# Fitting a minibinder to a MerR-type domain

The binder covers a surface of helices and loops on an HTH merR-type domain-containing protein from Comamonadaceae, a patch of nonpolar side chains bordered by polar and charged ones. All structures and binding outcomes here come from computer prediction, not laboratory measurement.

Target: MYIGALAAESGASAKAIRLYESLGLLGRVQRLGKYRVYTEQHLVLVRMIKQAQAMGLRLAEVVPVLRGRTAEPDWDALLRQVGQRRTEIALEVTRLQALDAQLQAIQTEITACTGTQLPVPLAACA

Starting binder, 87 residues: PLSKEEKKKALEEFKEEKKVKNEKLAALKALLAEAEKAKAEAEDDDDDDDEEEELAEAIAELEDRIFALIAQMFSDFLSLIQKLNKQ

Backbone model:
Amino acid sequence: MYIGALAAESGASAKAIRLYESLGLLGRVQRLGKYRVYTEQHLVLVRMIKQAQAMGLRLAEVVPVLRGRTAEPDWDALLRQVGQRRTEIALEVTRLQALDAQLQAIQTEITACTGTQLPVPLAACA
Amino acid sequence: PLSKEEKKKALEEFKEEKKVKNEKLAALKALLAEAEKAKAEAEDDDDDDDEEEELAEAIAELEDRIFALIAQMFSDFLSLIQKLNKQ
């Protein structure tokens, strides 16, 4: 199949697929004349790479795993990276929740001061 | 939802499958290294005929098998993570 069909079936953009290929993530890609020809195995690979990214792995973390022709993958390091990414997300969720609470308090204060009029009378809310 | 025992069993199965596949990967890498050495020696003899072409084809096939095995191991890893995180 050509890149248009691969993009449609995998849900990845053609730009993303070309990036995956340039990083060595698709293995060998054959040509028919000027055009790259992709296989069903390439479709499975693109879906797998998208799944990894959805789970929080960055391409920089995936490249050493798939590009290493003679290297053994360090699965324990990948598992630790996933754990570290989850911790980062949990901290950001906590920070965003704290921000949301601050905005709700401000919104409540403004509503209490402006429930009948606009603009907000700052001195009346002090 | 997976129990603590089911999660432990899934992790142990992954480790055992990983061990078997790592052994197969090492064997494939050894074969690839031998084929590359043989191809380099064939190039030095100025014989660019059937022997060099056969070695190039064998190298390409071994590279494809190594890549496919690594991709399968990565797919298994992602499946494990998804299984462990769905409760």

Each design makes replacements in the best design so far and is compared with it.

## A60M and E63D

Would A60M with E63D strengthen the binder's grip?

Result: No, predicted binding stays roughly where it was. In the binder's second helix, M60 rests against target R28, which alanine only grazes, while the shorter D63 loses glutamate's salt bridge to target R69. Gain and loss may cancel. Neither replacement is kept.

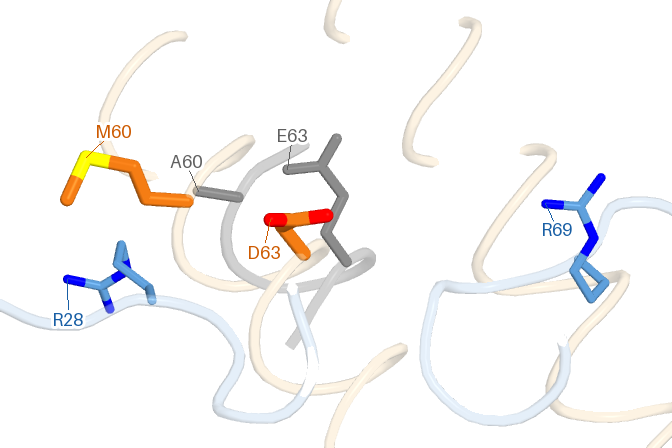
A60M and E63D near target R28 and R69, with old side chains gray, new ones orange and target residues blue. These views use one predicted model apiece and draw its polar contacts as dashes; a bond that most other predictions lack is treated as absent in the text.

## L32G

Is L32G an upgrade?

Result: No, a large predicted downgrade, and it is dropped. Binder L32, in the first helix, has no lasting target contact, yet the glycine variant cannot be placed reliably. Glycine may destabilize the helix or remove internal packing.

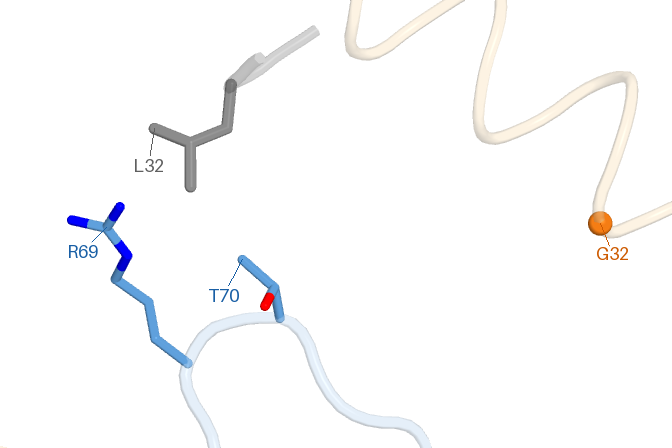
L32G laid onto the earlier design's pose, near target R69 and T70.

## K18R and M73Q

Does K18R with M73Q make binding stronger or weaker?

Result: Stronger, as predicted, making this the best design so far. Both positions, one on each binder helix, touch target W75 before and after. Binder F14 now also meets W75 and binder L84 meets target L79, though binder E63 loses its salt bridge. Arginine and glutamine can both lie against an aromatic ring, but their contributions cannot be separated.

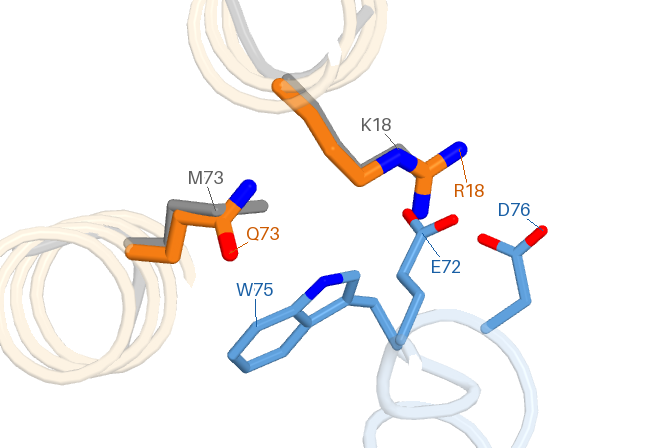
K18R and M73Q near target E72, W75 and D76.

## F14Y, F77Y and L84A

Do F14Y, F77Y and L84A enhance binding?

Result: No, they sharply reduce predicted binding and are discarded. The original binder residues cover the target's nonpolar W75, L78 and L79, and the variant finds no dependable position. Added hydroxyls may be hard to bury here, and alanine offers less surface than leucine.

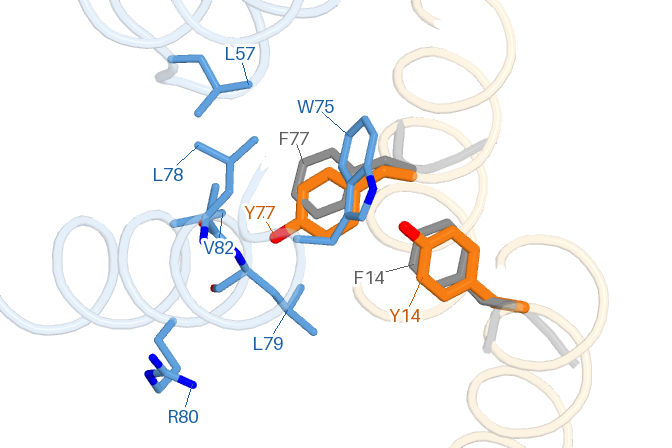
F14Y and F77Y laid onto the earlier pose, near target W75, L78 and L79.

## A71M

Would A71M tighten the binder's hold?

Result: No, the modelled hold weakens, so alanine stays. Binder A71 only brushes target L45, M48 and L66, whereas methionine presses against target Q41, V44, L45 and M48. Meanwhile binder D64 loses its salt bridge to target R28, and binder F67 leaves target L66. The extra bulk may push neighbors out of place.

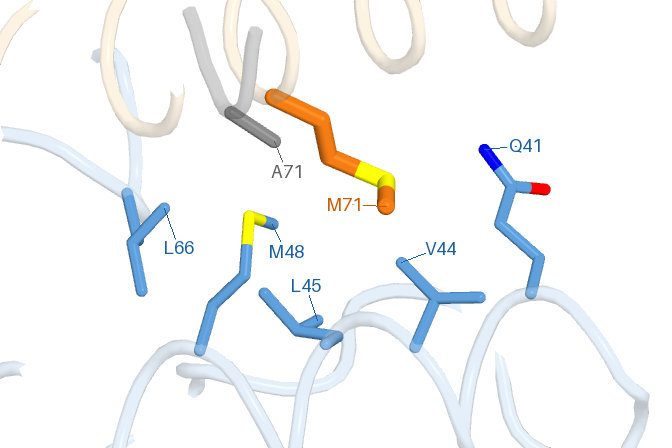
A71M among target Q41, V44, L45, M48 and L66.

## F67T and F74E

Is F67T with F74E an upgrade?

Result: No, a steep predicted downgrade, and both phenylalanines stay. Binder F67 covers the target's L25–G27 loop, L45 and L66, while binder F74 nestles among target M48, A52, L57, V62, V65, L66 and W75. The variant has no credible placement, probably because a small polar group and a negative charge suit these oily sites poorly.

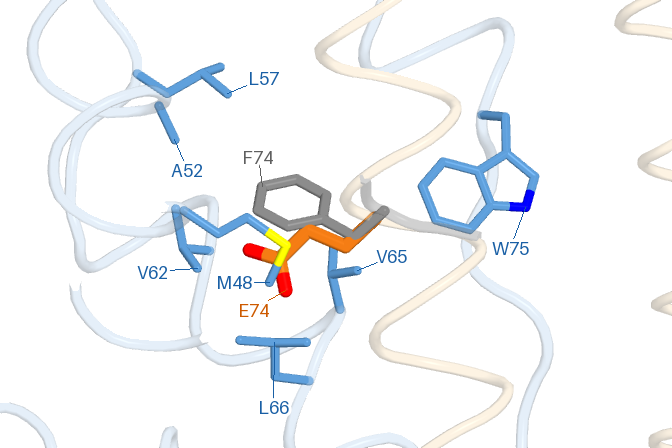
F74E laid onto the earlier pose, among target M48, L57, V62 and W75.

## N22Q and F67L

Is binding stronger or weaker with N22Q and F67L?

Result: Much weaker in the prediction, so neither is kept. Binder N22 hydrogen-bonds to target E72, and binder F67 spans target L26, L45 and L66. The variant's position is uncertain. Leucine may be too small to stand in for the ring, although the longer glutamine could also contribute.

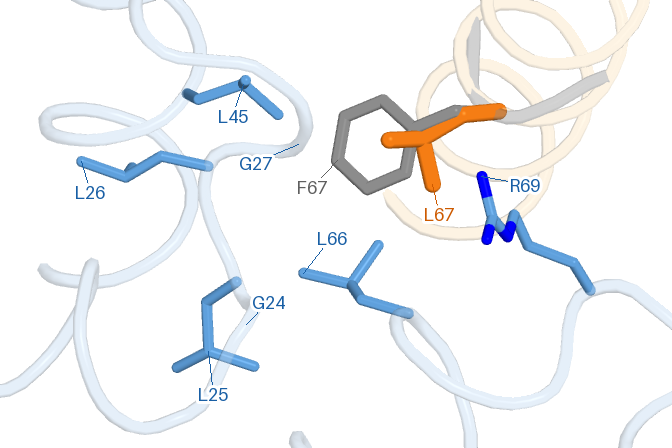
F67L laid onto the earlier pose, near target L26, L45 and L66.

## L80V

Does L80V enhance binding?

Result: No, it reduces computed binding and is dropped. Neither side chain touches the target consistently, but binder F14 leaves target W75 and binder I81 leaves target V82. Valine is less suited to helices and may alter the binder's shape.

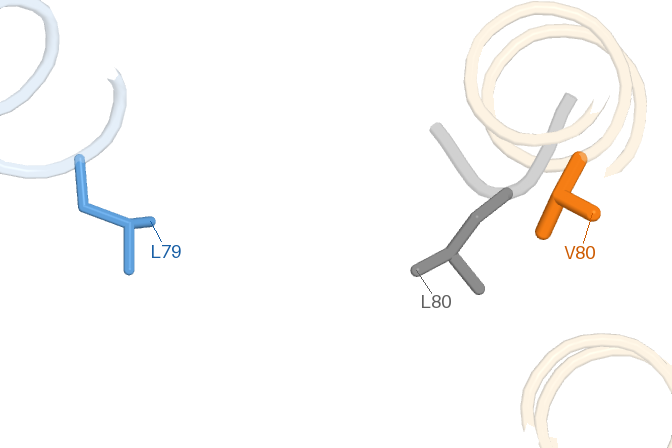
L80V near target L79.

## Q82L and L84K

Would Q82L with L84K strengthen the grip?

Result: No, the predicted grip is far weaker, and both are discarded. Binder Q82 hydrogen-bonds to target Q51 and leans on M55, while binder L84 meets target L79. The variant settles into no reliable arrangement. Leucine cannot make that hydrogen bond, and lysine brings charge to a nonpolar contact, so either may be responsible.

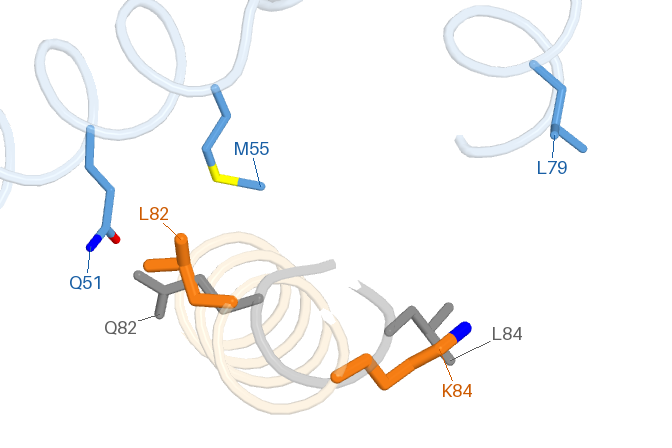
Q82L and L84K near target Q51, M55 and L79.

## I70K

Is I70K an upgrade?

Result: Yes, a predicted upgrade, and it becomes the best design so far. Lysine keeps isoleucine's contact with target L66 and adds a hydrogen bond to the backbone of target G68, though binder F74 slips off L66. A long carbon chain with a polar tip seems to suit this boundary between helix and loop.

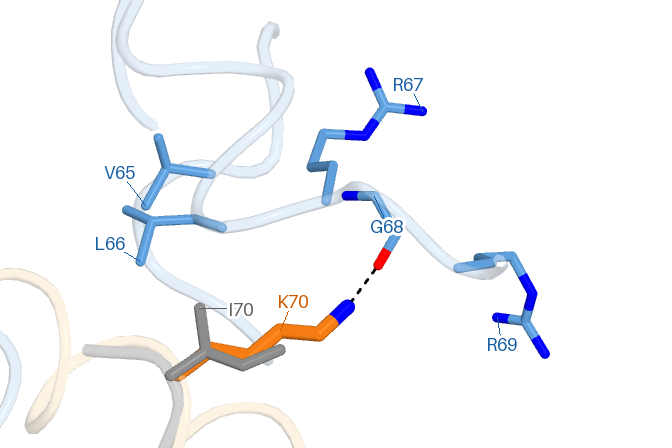
I70K beside target L66, R67, G68 and R69.

## F77Y and Q82I

Do F77Y and Q82I make binding stronger or weaker?

Result: Far weaker by prediction, so both are dropped. Binder Y77 keeps target W75 but loses L78 and L79. Binder I82 touches target Q51 and M55 without glutamine's hydrogen bond. The binder gains contacts at target A71 and E72 and sheds others at W75 and A52, suggesting a shift in how it sits.

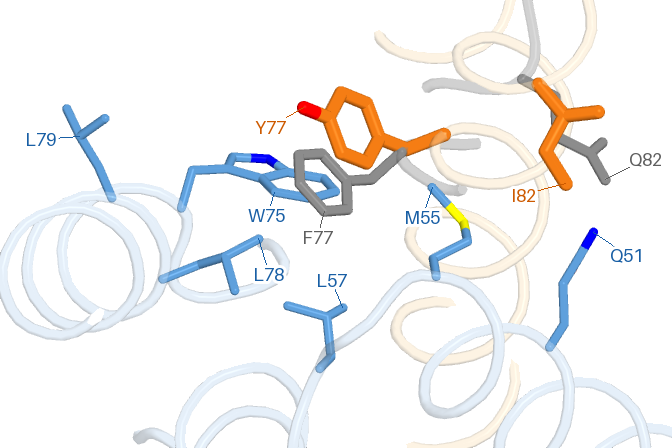
F77Y and Q82I near target Q51, M55, W75 and L78.

## A33D and A68L

Do A33D and A68L enhance binding?

Result: Yes, they enhance modelled binding, and this is now the best design so far. Neither alanine has a regular target contact, nor does binder D33, but binder L68 reaches target Q41. The first helix gains contacts with target A71, while binder F14 and R18 leave target W75. Leucine plausibly extends the interface, though it is not tested alone.

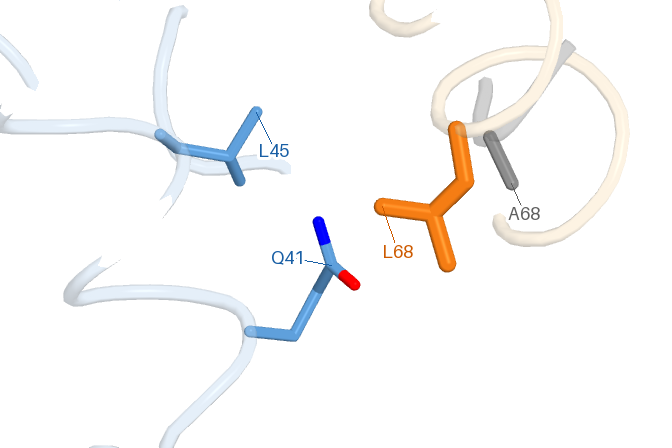
A68L beside target Q41 and L45.

## F74V, S75I and L78V

Would F74V, S75I and L78V firm up the grip?

Result: No, the computed grip weakens greatly, and none is kept. Binder F74 fills the nonpolar pocket, S75 touches target M48, and binder L78 meets target Q51, A52 and M55. No convincing placement emerges for the variant. The valines may leave gaps, and three side chains branching near the backbone may strain the helix.

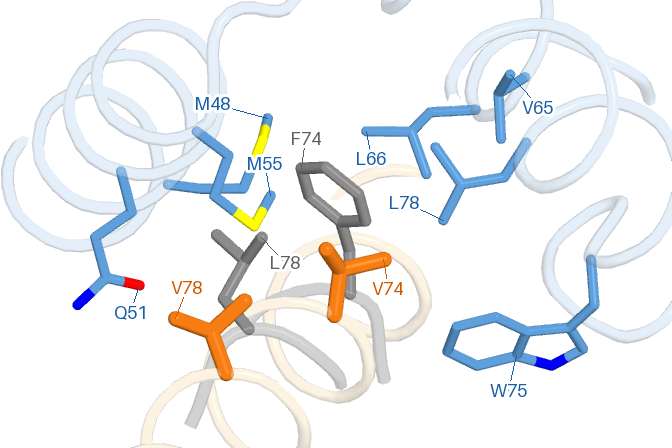
F74V and L78V near target M48, Q51, M55 and W75.

## E61D

Is E61D an upgrade?

Result: No, more of a predicted sidegrade, so glutamate stays. Binder E61 hardly reaches target R28, whereas aspartate forms a salt bridge with it. That may add little because binder D64 already engages this arginine.

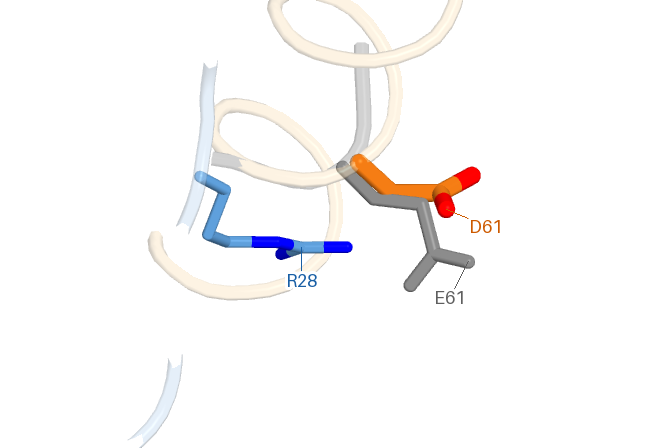
E61D beside target R28.

## N22S, A60G and F77M

Is binding stronger or weaker with N22S, A60G and F77M?

Result: Stronger in the model, giving a new best design so far. Binder S22 gives up asparagine's contact with target E72, G60 only skims target R28 as alanine does, and M77 keeps phenylalanine's contact with target W75. Binder K29, L32 and E36 gain contacts with target R69, E36 through a salt bridge, while a few second-helix contacts fade. The binder may settle differently, but no single replacement can be credited.

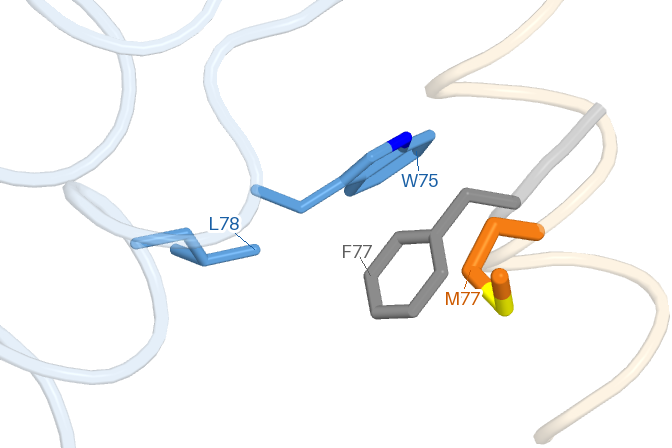
F77M beside target W75 and L78.

## K29F and E61D

Do K29F and E61D enhance binding?

Result: No, predicted binding is essentially unaltered, and neither is kept. Binder F29 extends lysine's contact with target R69 to T70 and A71, and binder D61 again pairs with target R28. Binder K70 loses a hydrogen bond to the backbone of target R67, perhaps offsetting the additions.

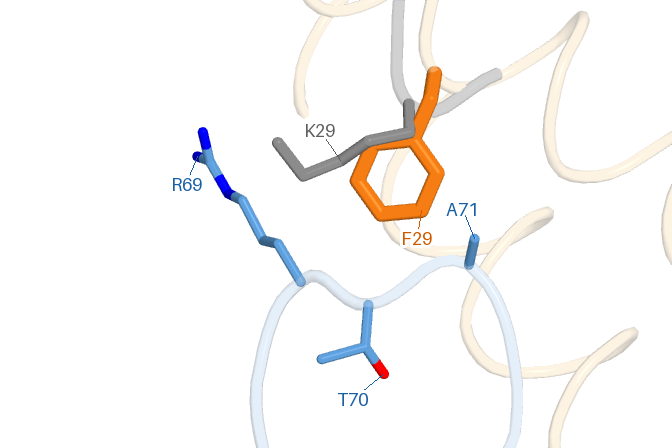
K29F beside target R69, T70 and A71.

## What this target wants

The best design overall carries K18R, N22S, A33D, A60G, A68L, I70K, M73Q and F77M. It is predicted to bind far better than the start, with a confidently modelled interface.

Final binder: PLSKEEKKKALEEFKEERKVKSEKLAALKALLDEAEKAKAEAEDDDDDDDEEEELAEAIGELEDRIFLLKAQQFSDMLSLIQKLNKQ

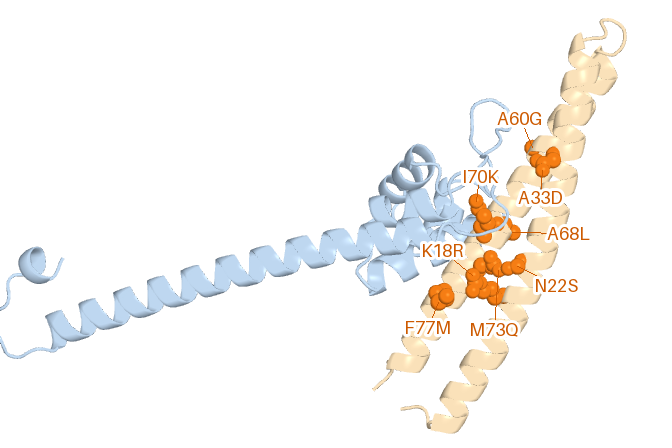
The final complex, with the target pale blue, the binder pale orange and side chains that differ from the start as orange spheres.

The predictions favor a nonpolar core on the binder's second helix: F67 against target L26, L45 and L66, F74 in the pocket around target M48, L57 and V62, and L78 against target A52 and M55. Beside these, they favor binder L68 near target Q41, a small residue at binder 71, and methionine at binder 77 against target W75.

At the rim, they favor binder K70 hydrogen-bonding to the target's L66–G68 backbone, and glutamine at binder 82. Complementary charges complete the modelled interface: binder E36 and E63 with target R69, binder D64 with target R28, and binder R18 with target E72.

The predictions argue against extra bulk at binder 71 and against glycine at 32 or valine at 80, even where direct contact is absent. Smaller or polar residues at 67 and 74, tyrosine at 77 and nonpolar residues at 82 also look unfavorable, though each is tried only alongside other replacements.